# Worked problems on a proline-centred site: a nanobody against a dirigent protein

The most distinctive residue of this site is a proline in a target loop, with aromatic side chains of the binder gathered on it. The target is a dirigent protein from Populus, and the sequence shown may be one domain of it. The binder is a nanobody. Both chains are numbered sequentially as shown.

Target sequence: MAQPLHHYVLPLLLLALSFKATSTSTHNSHGLKSLHFTLYQQEAINKTVYLIVKGVTGPDVSPSASPFGSLFVNQDLLTISPNSSSKVVGVAEGVAITSSLDGLTNIVMEKITLELKHYKGSVSVLGTAHNIEVFDLPVVGGTGDFMFVQGYIKPSLVTFENPNIVYKIEFHLYWPSYVANHFSHSDRSSTLNGV

Starting binder sequence: EVKLVESGGGLVQPGGSLRLSCAASGSLRSYLAVGWYRQTPGKQRDLVADINSFDVISYGDSVKGRFTISRDNTKNTVYLQMNSLKPEDTAVYYCYGAVLFSGPYWGQGTQVTVSS

Here is the predicted structure of the unmutated complex.
Amino acid sequence: MAQPLHHYVLPLLLLALSFKATSTSTHNSHGLKSLHFTLYQQEAINKTVYLIVKGVTGPDVSPSASPFGSLFVNQDLLTISPNSSSKVVGVAEGVAITSSLDGLTNIVMEKITLELKHYKGSVSVLGTAHNIEVFDLPVVGGTGDFMFVQGYIKPSLVTFENPNIVYKIEFHLYWPSYVANHFSHSDRSSTLNGV
Amino acid sequence: EVKLVESGGGLVQPGGSLRLSCAASGSLRSYLAVGWYRQTPGKQRDLVADINSFDVISYGDSVKGRFTISRDNTKNTVYLQMNSLKPEDTAVYYCYGAVLFSGPYWGQGTQVTVSS
């Protein structure tokens, strides 16, 4: 059983309702499970996100870019609404490295710890963020109630007024069929016949 | 609407100085980065200097030590102090502003000519 997020925030009132995943997680006809919800990431320049390594400026660096090799680290709260005083239900901890010579793309690795009404654990992403283009970050796994999770998140901007940035984070989470099979019947005890 | 207006270009002798200004619409605090590029005929635009939202400054190699970028968030203005000017600094200088997930916006440019 995962402990509450007391080392980052005071005890949370868990209130992540009104998302479609609650109904789909209990009655999937194929035993498949999915979970879809939206949270808001509260980031503050030089407070929760820091530039740790200044990259190198090349001849082809694009205007909306950081230098190639720039390294950022963050620890941002996730809230249920864009309002930064709304309930905190998670923490995103991550790094980003500017990974293109033109400075437009970053490899992002982020662990997102969540304490939702019915789900406690973490979701991890590894993928490419783009400073201009729309992008998704693939989910590479999870812990706790998110064990074996796959899918993607879709970040977008809500507001930016330095030092504060509010991101909208759409979570599109899916479990593979072997997780559903483990949950939906006793074939777990006879896993050798699940082939 | 993002709008950027440069001023301060002109003709100057080698070794001289100019200060360029860029007035930005709205708040500079809403920009991921602001700065200057320059272009000579037949060439691509080159980075001159920028300041990002972390207050980190980058300079193009050919201007490092001679040019200084700064900004005034209360006046929503970006400055380029250009010292020790050389004939190869002759170009159209463009102000730009990068808006996260929207892309760069450009001013109309201001001509700088360094010649004796």

Every structure and every effect on binding below comes from a structure prediction model's scoring of the interface; nothing is measured.

In the starting model, the target's P63 is that proline. The binder's Y37 and W106, both framework, and Y96 and P104, both CDR3, pack on it. A second anchor is F54 in CDR2, which sits among the target's I45, V49, Y50, L51 and F72. In CDR3, L100 packs on the target's L157, A98 on S64, and F101 on F135, S156 and L157, while the backbone of F101 hydrogen-bonds to the backbone of N131. CDR1 lies along the target's F160, E161 and N162. Each problem changes the incumbent, the best design so far.

## 1. L32->T/S102->E

Problem: In CDR1, greasy L32 becomes smaller, polar T. In CDR3, small S102 becomes acidic E. Does the L32->T/S102->E variant weaken or strengthen the predicted association of the binder with the target?

Solution: Strengthens it, plainly, by prediction. T32 still packs on the target's F160, as L32 does. E102 makes only marginal contact with the target's N131 and I132, where S102 grazes I132 alone. Elsewhere, the side chain of S30 loses its hydrogen bond to the backbone of F160. These contacts do not explain the gain, and the two replacements are not separated. Both are carried forward.

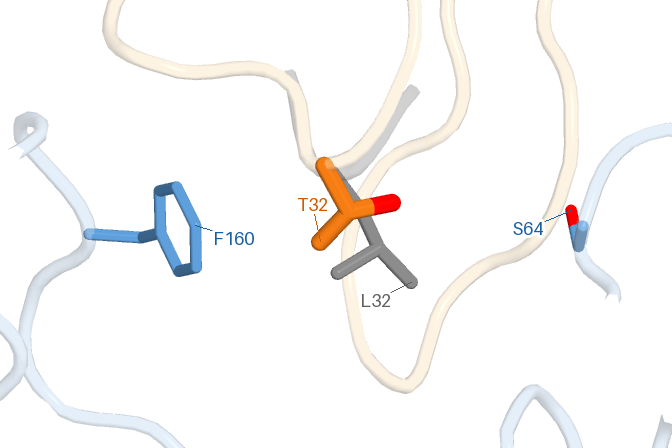
L32->T beside the target's S64 and F160, with the old side chain gray, the new one orange and the target's residues blue. Only one of the repeated predictions is pictured each time, with dashes for its possible hydrogen bonds; some don't hold up in repeat predictions, and the text doesn't count them.

## 2. F54->D

Problem: F54, in CDR2, is a large aromatic residue. The replacement is short and negatively charged. Does the F54->D variant outperform the incumbent at predicted binding?

Solution: No, it is predicted to underperform by a wide margin. F54 packs on the target's I45, V49, Y50, L51 and F72, a mostly hydrophobic group. The model cannot place D54 reliably, so there are no new contacts to compare. A likely reason is that a charged side chain is poorly suited to such greasy surroundings. The incumbent keeps F54.

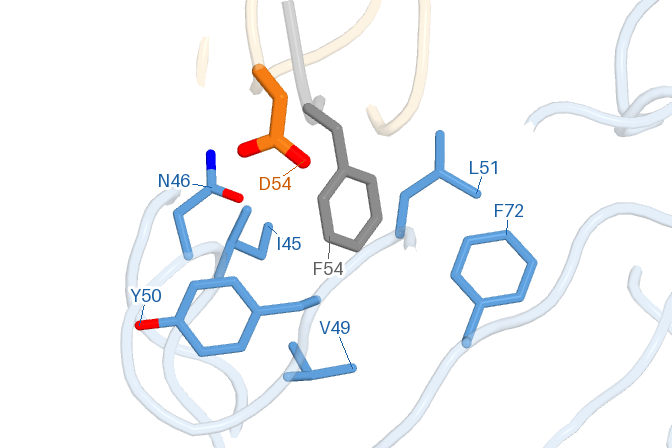
F54->D, with the variant laid onto the earlier design's pose, near the target's I45, N46, V49, Y50, L51 and F72.

## 3. S30->R

Problem: S30, in CDR1, is small and neutral. The replacement is long and positively charged. Would the binder be predicted to bind better or worse after S30->R?

Solution: Better, by a plain margin in the prediction. S30 hydrogen-bonds to the target's E161. R30 loses that bond and makes only slight contact with F160, so the contact list alone does not account for the gain. One possible inference is that a positive charge in the neighbourhood of acidic E161 is favorable even without a direct contact. The incumbent now carries R30 along with T32 and E102.

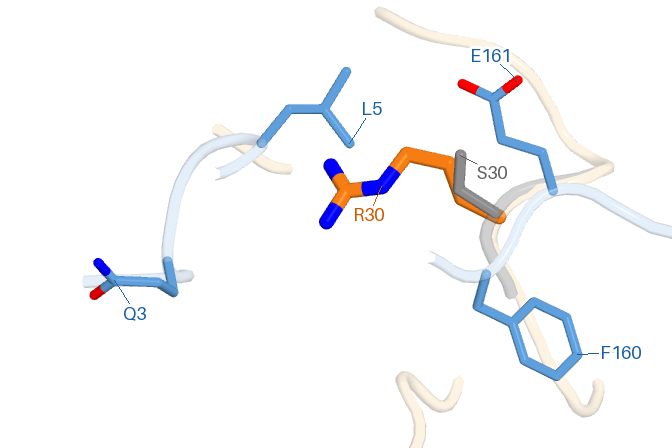
S30->R near the target's Q3, L5, F160 and E161.

## 4. A33->L

Problem: A33 sits in CDR1 next to T32. The replacement keeps the side chain hydrophobic but makes it much larger. Does the A33->L variant weaken or strengthen the predicted association?

Solution: Weakens it, and the predicted loss is large. A33 has no steady contact with the target, so no lost contact explains the result. L33 cannot be placed with confidence either. The extra bulk may simply not be accommodated here, though that is an inference from size alone. A33 stays in the incumbent.

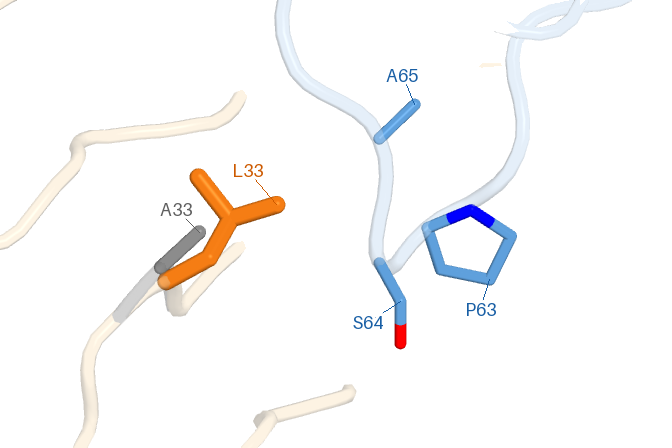
A33->L, with the variant laid onto the earlier design's pose, near the target's P63, S64 and A65.

## 5. L100->V

Problem: L100 is in CDR3. V is also hydrophobic, but its side chain is shorter. Does the L100->V variant outperform the incumbent at predicted binding?

Solution: No, it falls far short in the prediction. L100 packs on the target's L157 and F160, one aliphatic and one aromatic residue. V100 has no reliable placement, so its own contacts remain unknown. Since both side chains are hydrophobic, the likelier issue is size: V may be too short to fill the space that L fills. The incumbent retains L100.

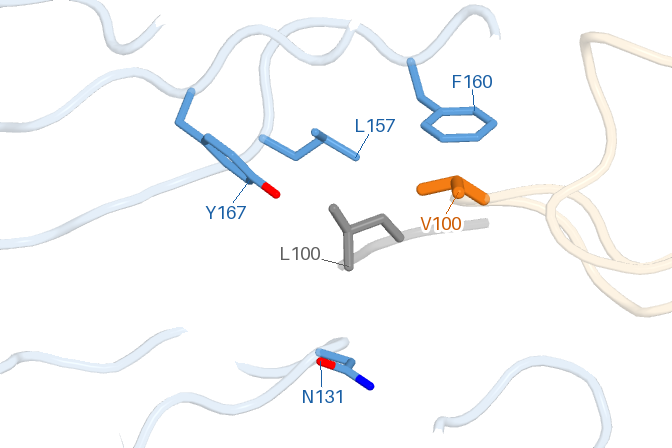
L100->V near the target's N131, L157, F160 and Y167.

## 6. A98->Q

Problem: A98, in CDR3, is tiny and nonpolar. Q is longer and polar. Would the binder be predicted to bind better or worse after A98->Q?

Solution: Worse, and by a large predicted margin. A98 packs on the target's S64, right beside P63. Q98 cannot be positioned reliably, so the model shows no polar contact that might repay the change. As an inference, a close contact made by so small a side chain may leave little room for a longer one. A98 remains.

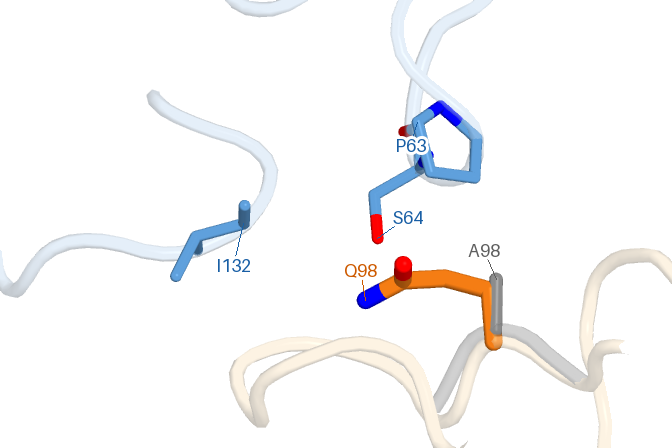
A98->Q, with the variant laid onto the earlier design's pose, near the target's P63, S64 and I132.

## 7. F101->L/G103->Y

Problem: Two CDR3 residues change. F101 loses its aromatic ring but stays hydrophobic, while G103, with no side chain, gains a large aromatic one. Does the F101->L/G103->Y variant weaken or strengthen the predicted association?

Solution: Weakens it, plainly, in the prediction. F101 packs on the target's N131, F135, S156, L157 and Y167, and its backbone bonds to that of N131. L101 keeps only L157 from that group, adds I132, and loses the backbone bond. Y103 packs on I132, which G103 only grazes. The pose shifts: A33 gains A65 and F54 gains N46, but A98 loses S64 and P104 loses P63. The new contacts do not make up for the losses, and the pair leaves the blame unassigned. The incumbent is unchanged.

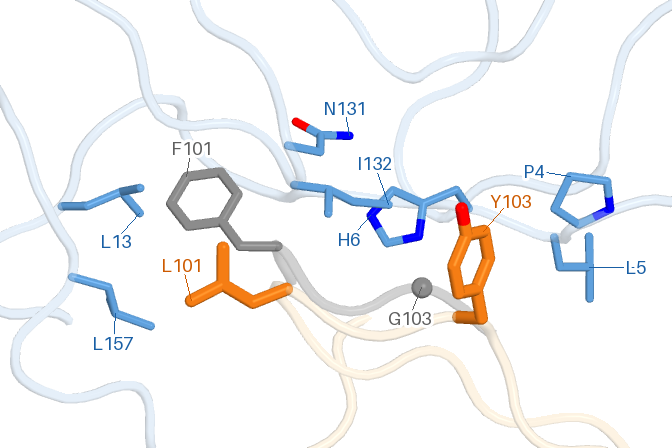
F101->L/G103->Y near the target's P4, L5, H6, L13, N131, I132 and L157.

## 8. Y31->V

Problem: Y31, in CDR1, is aromatic with a hydroxyl group. V is small and aliphatic. Does the Y31->V variant outperform the incumbent at predicted binding?

Solution: No, it is predicted to do far worse. Y31 makes only slight contact with the target's F160, and V31 has no dependable placement. So small a contact does not explain so large a loss. Losing the aromatic ring may matter in some way that the contacts miss, but this is only an inference. Y31 stays.

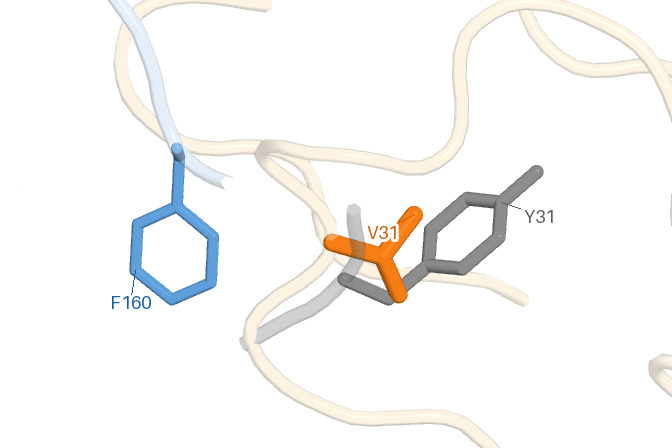
Y31->V, with the variant laid onto the earlier design's pose, near the target's F160.

## 9. F101->L

Problem: The CDR3 replacement F101->L is now made alone, with G103 left as it is. Would the binder be predicted to bind better or worse?

Solution: Worse, by a plain predicted margin. The backbone bond to the target's N131 disappears, as does packing on N131, F135, S156, L157 and Y167. L101 packs on I132 alone. This isolates the change at 101: it is enough by itself to cost predicted binding. A plausible reason is that L, smaller and without a ring, cannot cover the broad patch that F covers. The incumbent keeps F101.

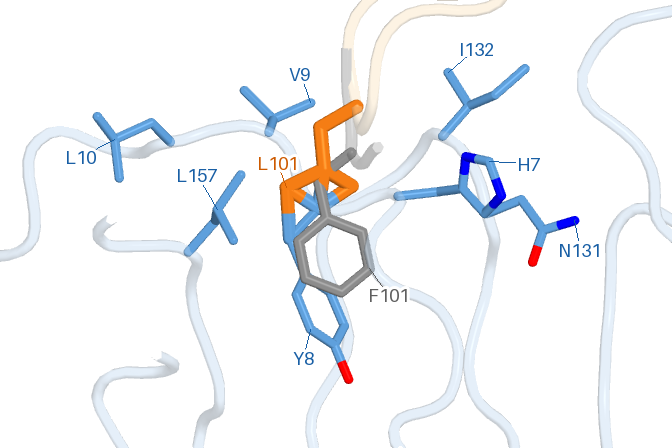
F101->L near the target's H7, Y8, V9, L10, N131, I132 and L157.

## 10. R29->Q

Problem: R29, in CDR1, is long and positively charged. Q is shorter, polar and neutral. Does the R29->Q variant weaken or strengthen the predicted association?

Solution: Does neither; the two are predicted to be about equal. R29 packs on the target's E161 and N162, and its backbone bonds to the backbone of N162. Q29 gives up E161 but keeps both the packing on N162 and the backbone bond, in a slightly different overall pose. The retained contacts with N162 may be what holds the level. With no gain, R29 stays.

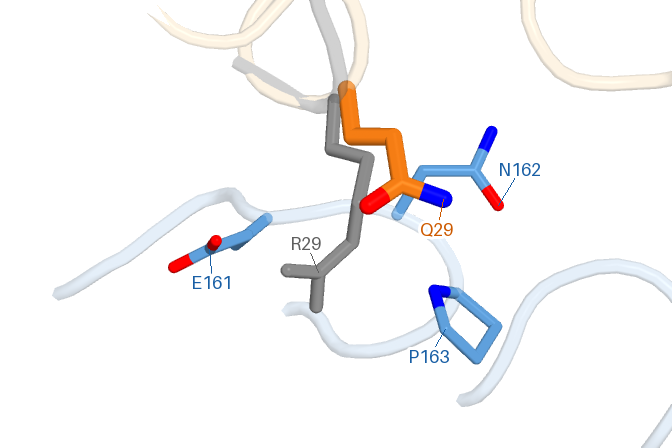
R29->Q near the target's E161, N162 and P163.

## 11. S53->M

Problem: S53, in CDR2, is small and polar. M is long, flexible and hydrophobic. Does the S53->M variant outperform the incumbent at predicted binding?

Solution: Yes, it plainly outperforms in the prediction. The backbone at 53 hydrogen-bonds to the target's N162 both before and after. What M53 adds is packing on I45 and F160, two hydrophobic residues that S53 does not reach. The likely reason is this extra hydrophobic contact, gained without giving up the backbone bond. The incumbent now carries M53 together with R30, T32 and E102.

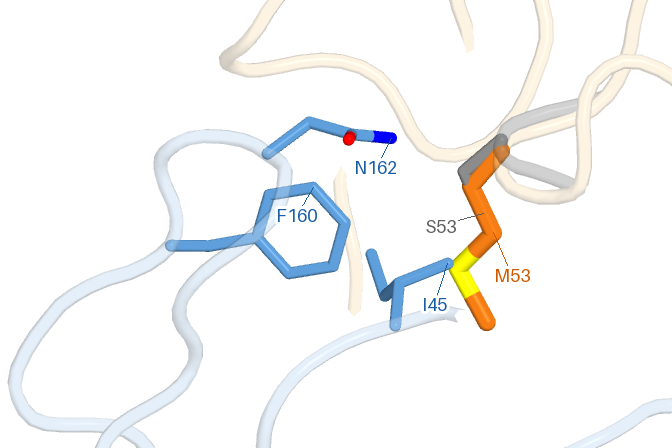
S53->M near the target's I45, F160 and N162.

## 12. Y31->F

Problem: Position 31 in CDR1 returns, this time keeping the aromatic ring and removing only the hydroxyl group. Would the binder be predicted to bind better or worse after Y31->F?

Solution: Neither; predicted binding should be similar. Y31 and F31 both graze the target's F160 and do nothing more. The hydroxyl makes no modelled hydrogen bond to the target, so its removal would be expected to cost little. Beside the large predicted loss with V31, this fits the idea that the ring matters here more than the hydroxyl. Y31 is kept.

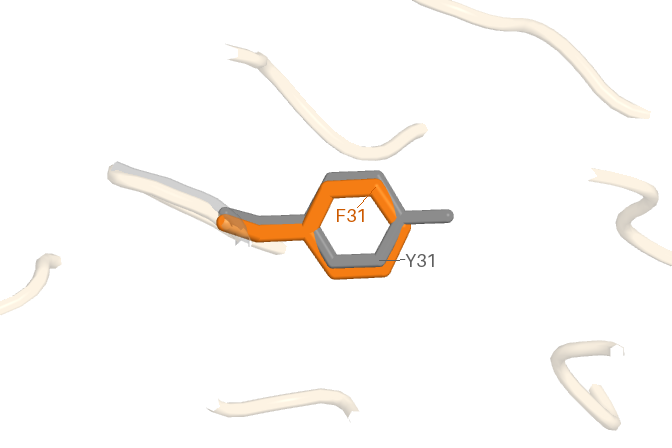
Y31->F, with no target residue close enough to be drawn.

## 13. F54->M

Problem: At position 54 in CDR2, the replacement is now hydrophobic and fairly long, but not aromatic. Does the F54->M variant weaken or strengthen the predicted association?

Solution: Weakens it, plainly, though less drastically than D54 does. M54 still packs on the target's I45, L51 and F72 but loses V49 and Y50, and the pose shifts. A hydrophobic side chain is evidently tolerated better than a charged one in the predictions, yet M seems not to replace the broad contact of an aromatic ring. F54 stays in the incumbent.

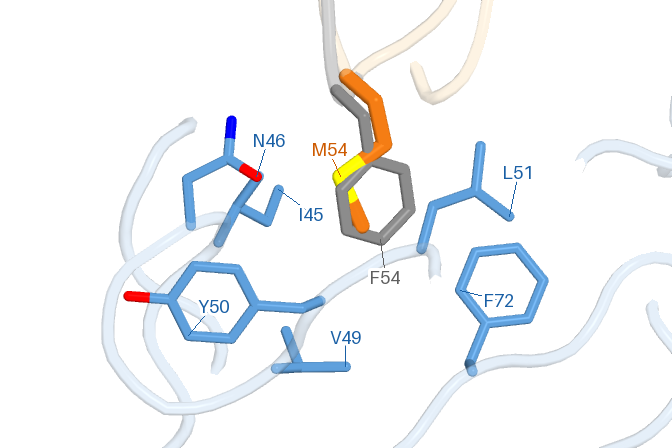
F54->M near the target's I45, N46, V49, Y50, L51 and F72.

## 14. F101->S/E102->Y

Problem: Neighbours in CDR3 change together. F101 becomes small and polar, and acidic E102 becomes large and aromatic. Does the F101->S/E102->Y variant outperform the incumbent at predicted binding?

Solution: No, it underperforms heavily in the prediction. F101 loses its backbone bond to the target's N131 and its packing on F135, L157 and Y167; S101 packs on N131 and I132. Y102 packs on Y8 and I132, where E102 only skims N131 and I132. The pose shifts, R29 gains a side-chain hydrogen bond to the backbone of N162, and V56 packs on L51. None of this offsets the loss. Removing the large hydrophobic side chain at 101 is a likely contributor, but the pair does not isolate it. The incumbent stands.

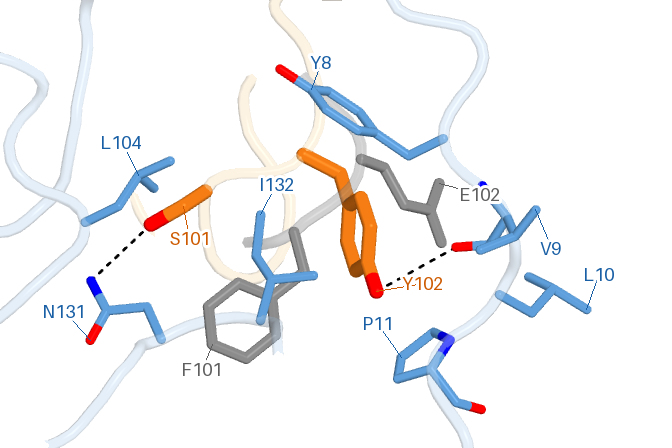
F101->S/E102->Y, with the old binder laid onto the new pose, near the target's Y8, V9, L10, P11, L104, N131 and I132.

## 15. R29->K/P104->K

Problem: In CDR1, R29 becomes K, keeping its positive charge. In CDR3, rigid, nonpolar P104 becomes K, long and charged. Would the binder be predicted to bind better or worse after R29->K/P104->K?

Solution: Worse, and by a large predicted margin. Yet K29 keeps every contact of R29 with the target's E161 and N162. K104 still packs on P63 and adds a side-chain hydrogen bond to its backbone, and F101 gains I132. The contacts therefore do not explain the loss, and the two replacements cannot be told apart. Neither is carried forward.

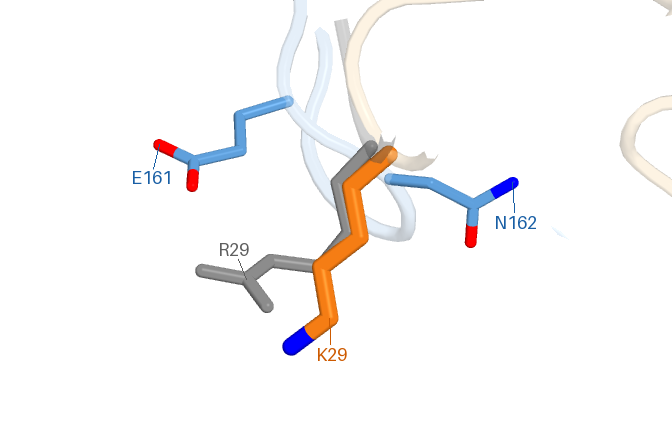
R29->K near the target's E161 and N162.

## 16. Y96->N/P104->L

Problem: Two CDR3 residues next to the target's proline change. Aromatic Y96 becomes small, polar N, and P104 becomes the larger, more flexible L. Does the Y96->N/P104->L variant weaken or strengthen the predicted association?

Solution: Weakens it, by a large predicted margin. Y96 and P104 both pack on the target's P63. N96 has no steady contact, and L104 packs on H6 instead. The pose shifts, and F101 loses its backbone bond to N131 and its packing on F135; V56 gains L51. Losing two nonpolar contacts with P63 is a reasonable cause, though how the blame divides is unknown. The incumbent keeps Y96 and P104.

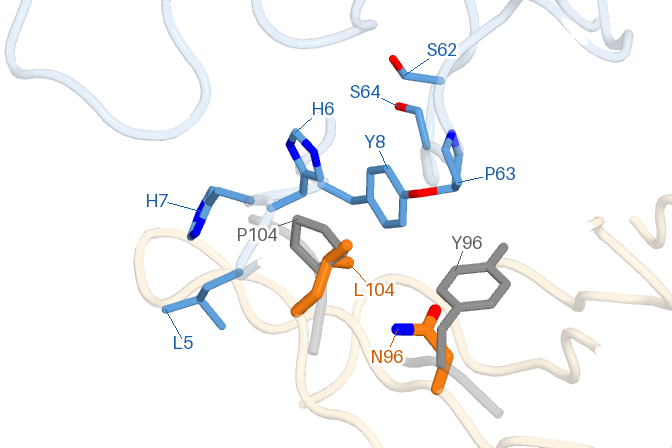
Y96->N/P104->L near the target's L5, H6, H7, Y8, S62, P63 and S64.

## 17. R29->H/G103->Y

Problem: In CDR1, R29 becomes H, an aromatic ring with less positive charge. In CDR3, G103 again becomes Y. Does the R29->H/G103->Y variant outperform the incumbent at predicted binding?

Solution: No, it plainly underperforms in the prediction. H29 preserves the packing on the target's E161 and N162 and the backbone bond to N162. Y103 even adds packing on I132 and a hydrogen bond to E133. The contacts point the other way from the outcome, so they do not explain it, and neither replacement can be singled out. R29 and G103 stay.

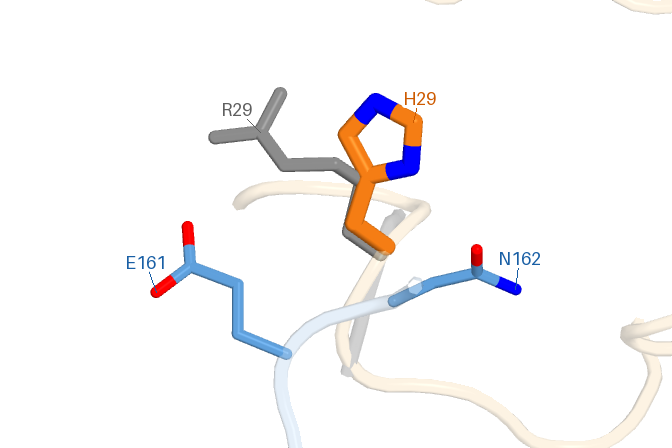
R29->H near the target's E161 and N162.

## 18. L100->N

Problem: Position 100 in CDR3 returns. N is close to L in size but polar. Would the binder be predicted to bind better or worse after L100->N?

Solution: Worse, by a large predicted margin. In the incumbent, L100 packs on the target's F160. N100 loses that contact, only skims N131, and the pose shifts. A polar side chain is probably a poor partner for an aromatic surface. With V100 also far worse, the position seems to need both the hydrophobicity and the length of L. L100 stays.

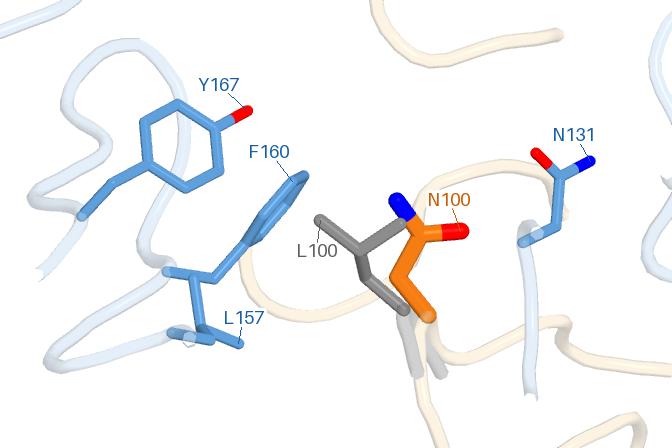
L100->N near the target's N131, L157, F160 and Y167.

## The best design and what this target wants

The overall best is the incumbent carrying S30->R, L32->T, S53->M and S102->E. It is predicted to bind far better than the starting design.

Final binder sequence: EVKLVESGGGLVQPGGSLRLSCAASGSLRRYTAVGWYRQTPGKQRDLVADINMFDVISYGDSVKGRFTISRDNTKNTVYLQMNSLKPEDTAVYYCYGAVLFEGPYWGQGTQVTVSS

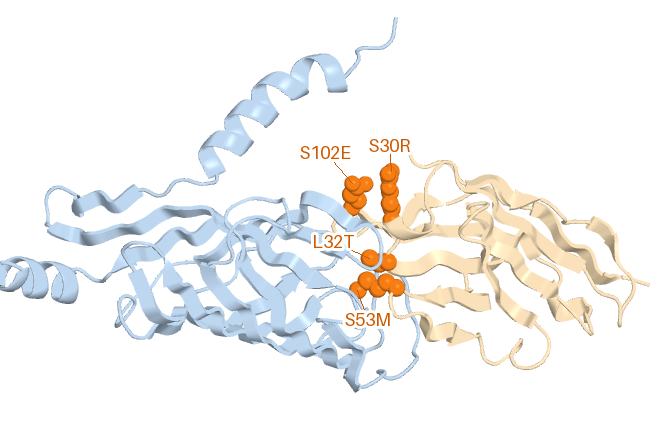
The whole final complex, target pale blue and binder pale orange, with the side chains that differ from the start as orange spheres.

The predictions favor a large aromatic side chain at 54, set among the target's I45, V49, Y50, L51 and F72; M is a weaker substitute and an acid a very poor one. They favor F at 101, where L alone costs binding, and L at 100, where neither a shorter nor a polar side chain serves. Position 53 gains from a hydrophobic side chain that reaches I45 and F160.

Small A is favored at 98 and 33, so bulk is best avoided at both. Position 31 appears to want an aromatic ring, with or without the hydroxyl. R30 is favored, perhaps for its charge near E161. Position 29 accepts Q; K and H were tried only alongside other changes, so their own effects remain open.

Around P63, keeping Y96 and P104 is the cautious choice, since both variants that alter P104 fare far worse, but each also changes a second residue. Y at 103 appears only in weaker pairs and is unproven either way. T32 and E102 are favored as a pair, with their separate shares unknown. Finally, added contacts are not a reliable guide here: several variants gain some and are still predicted to bind less well.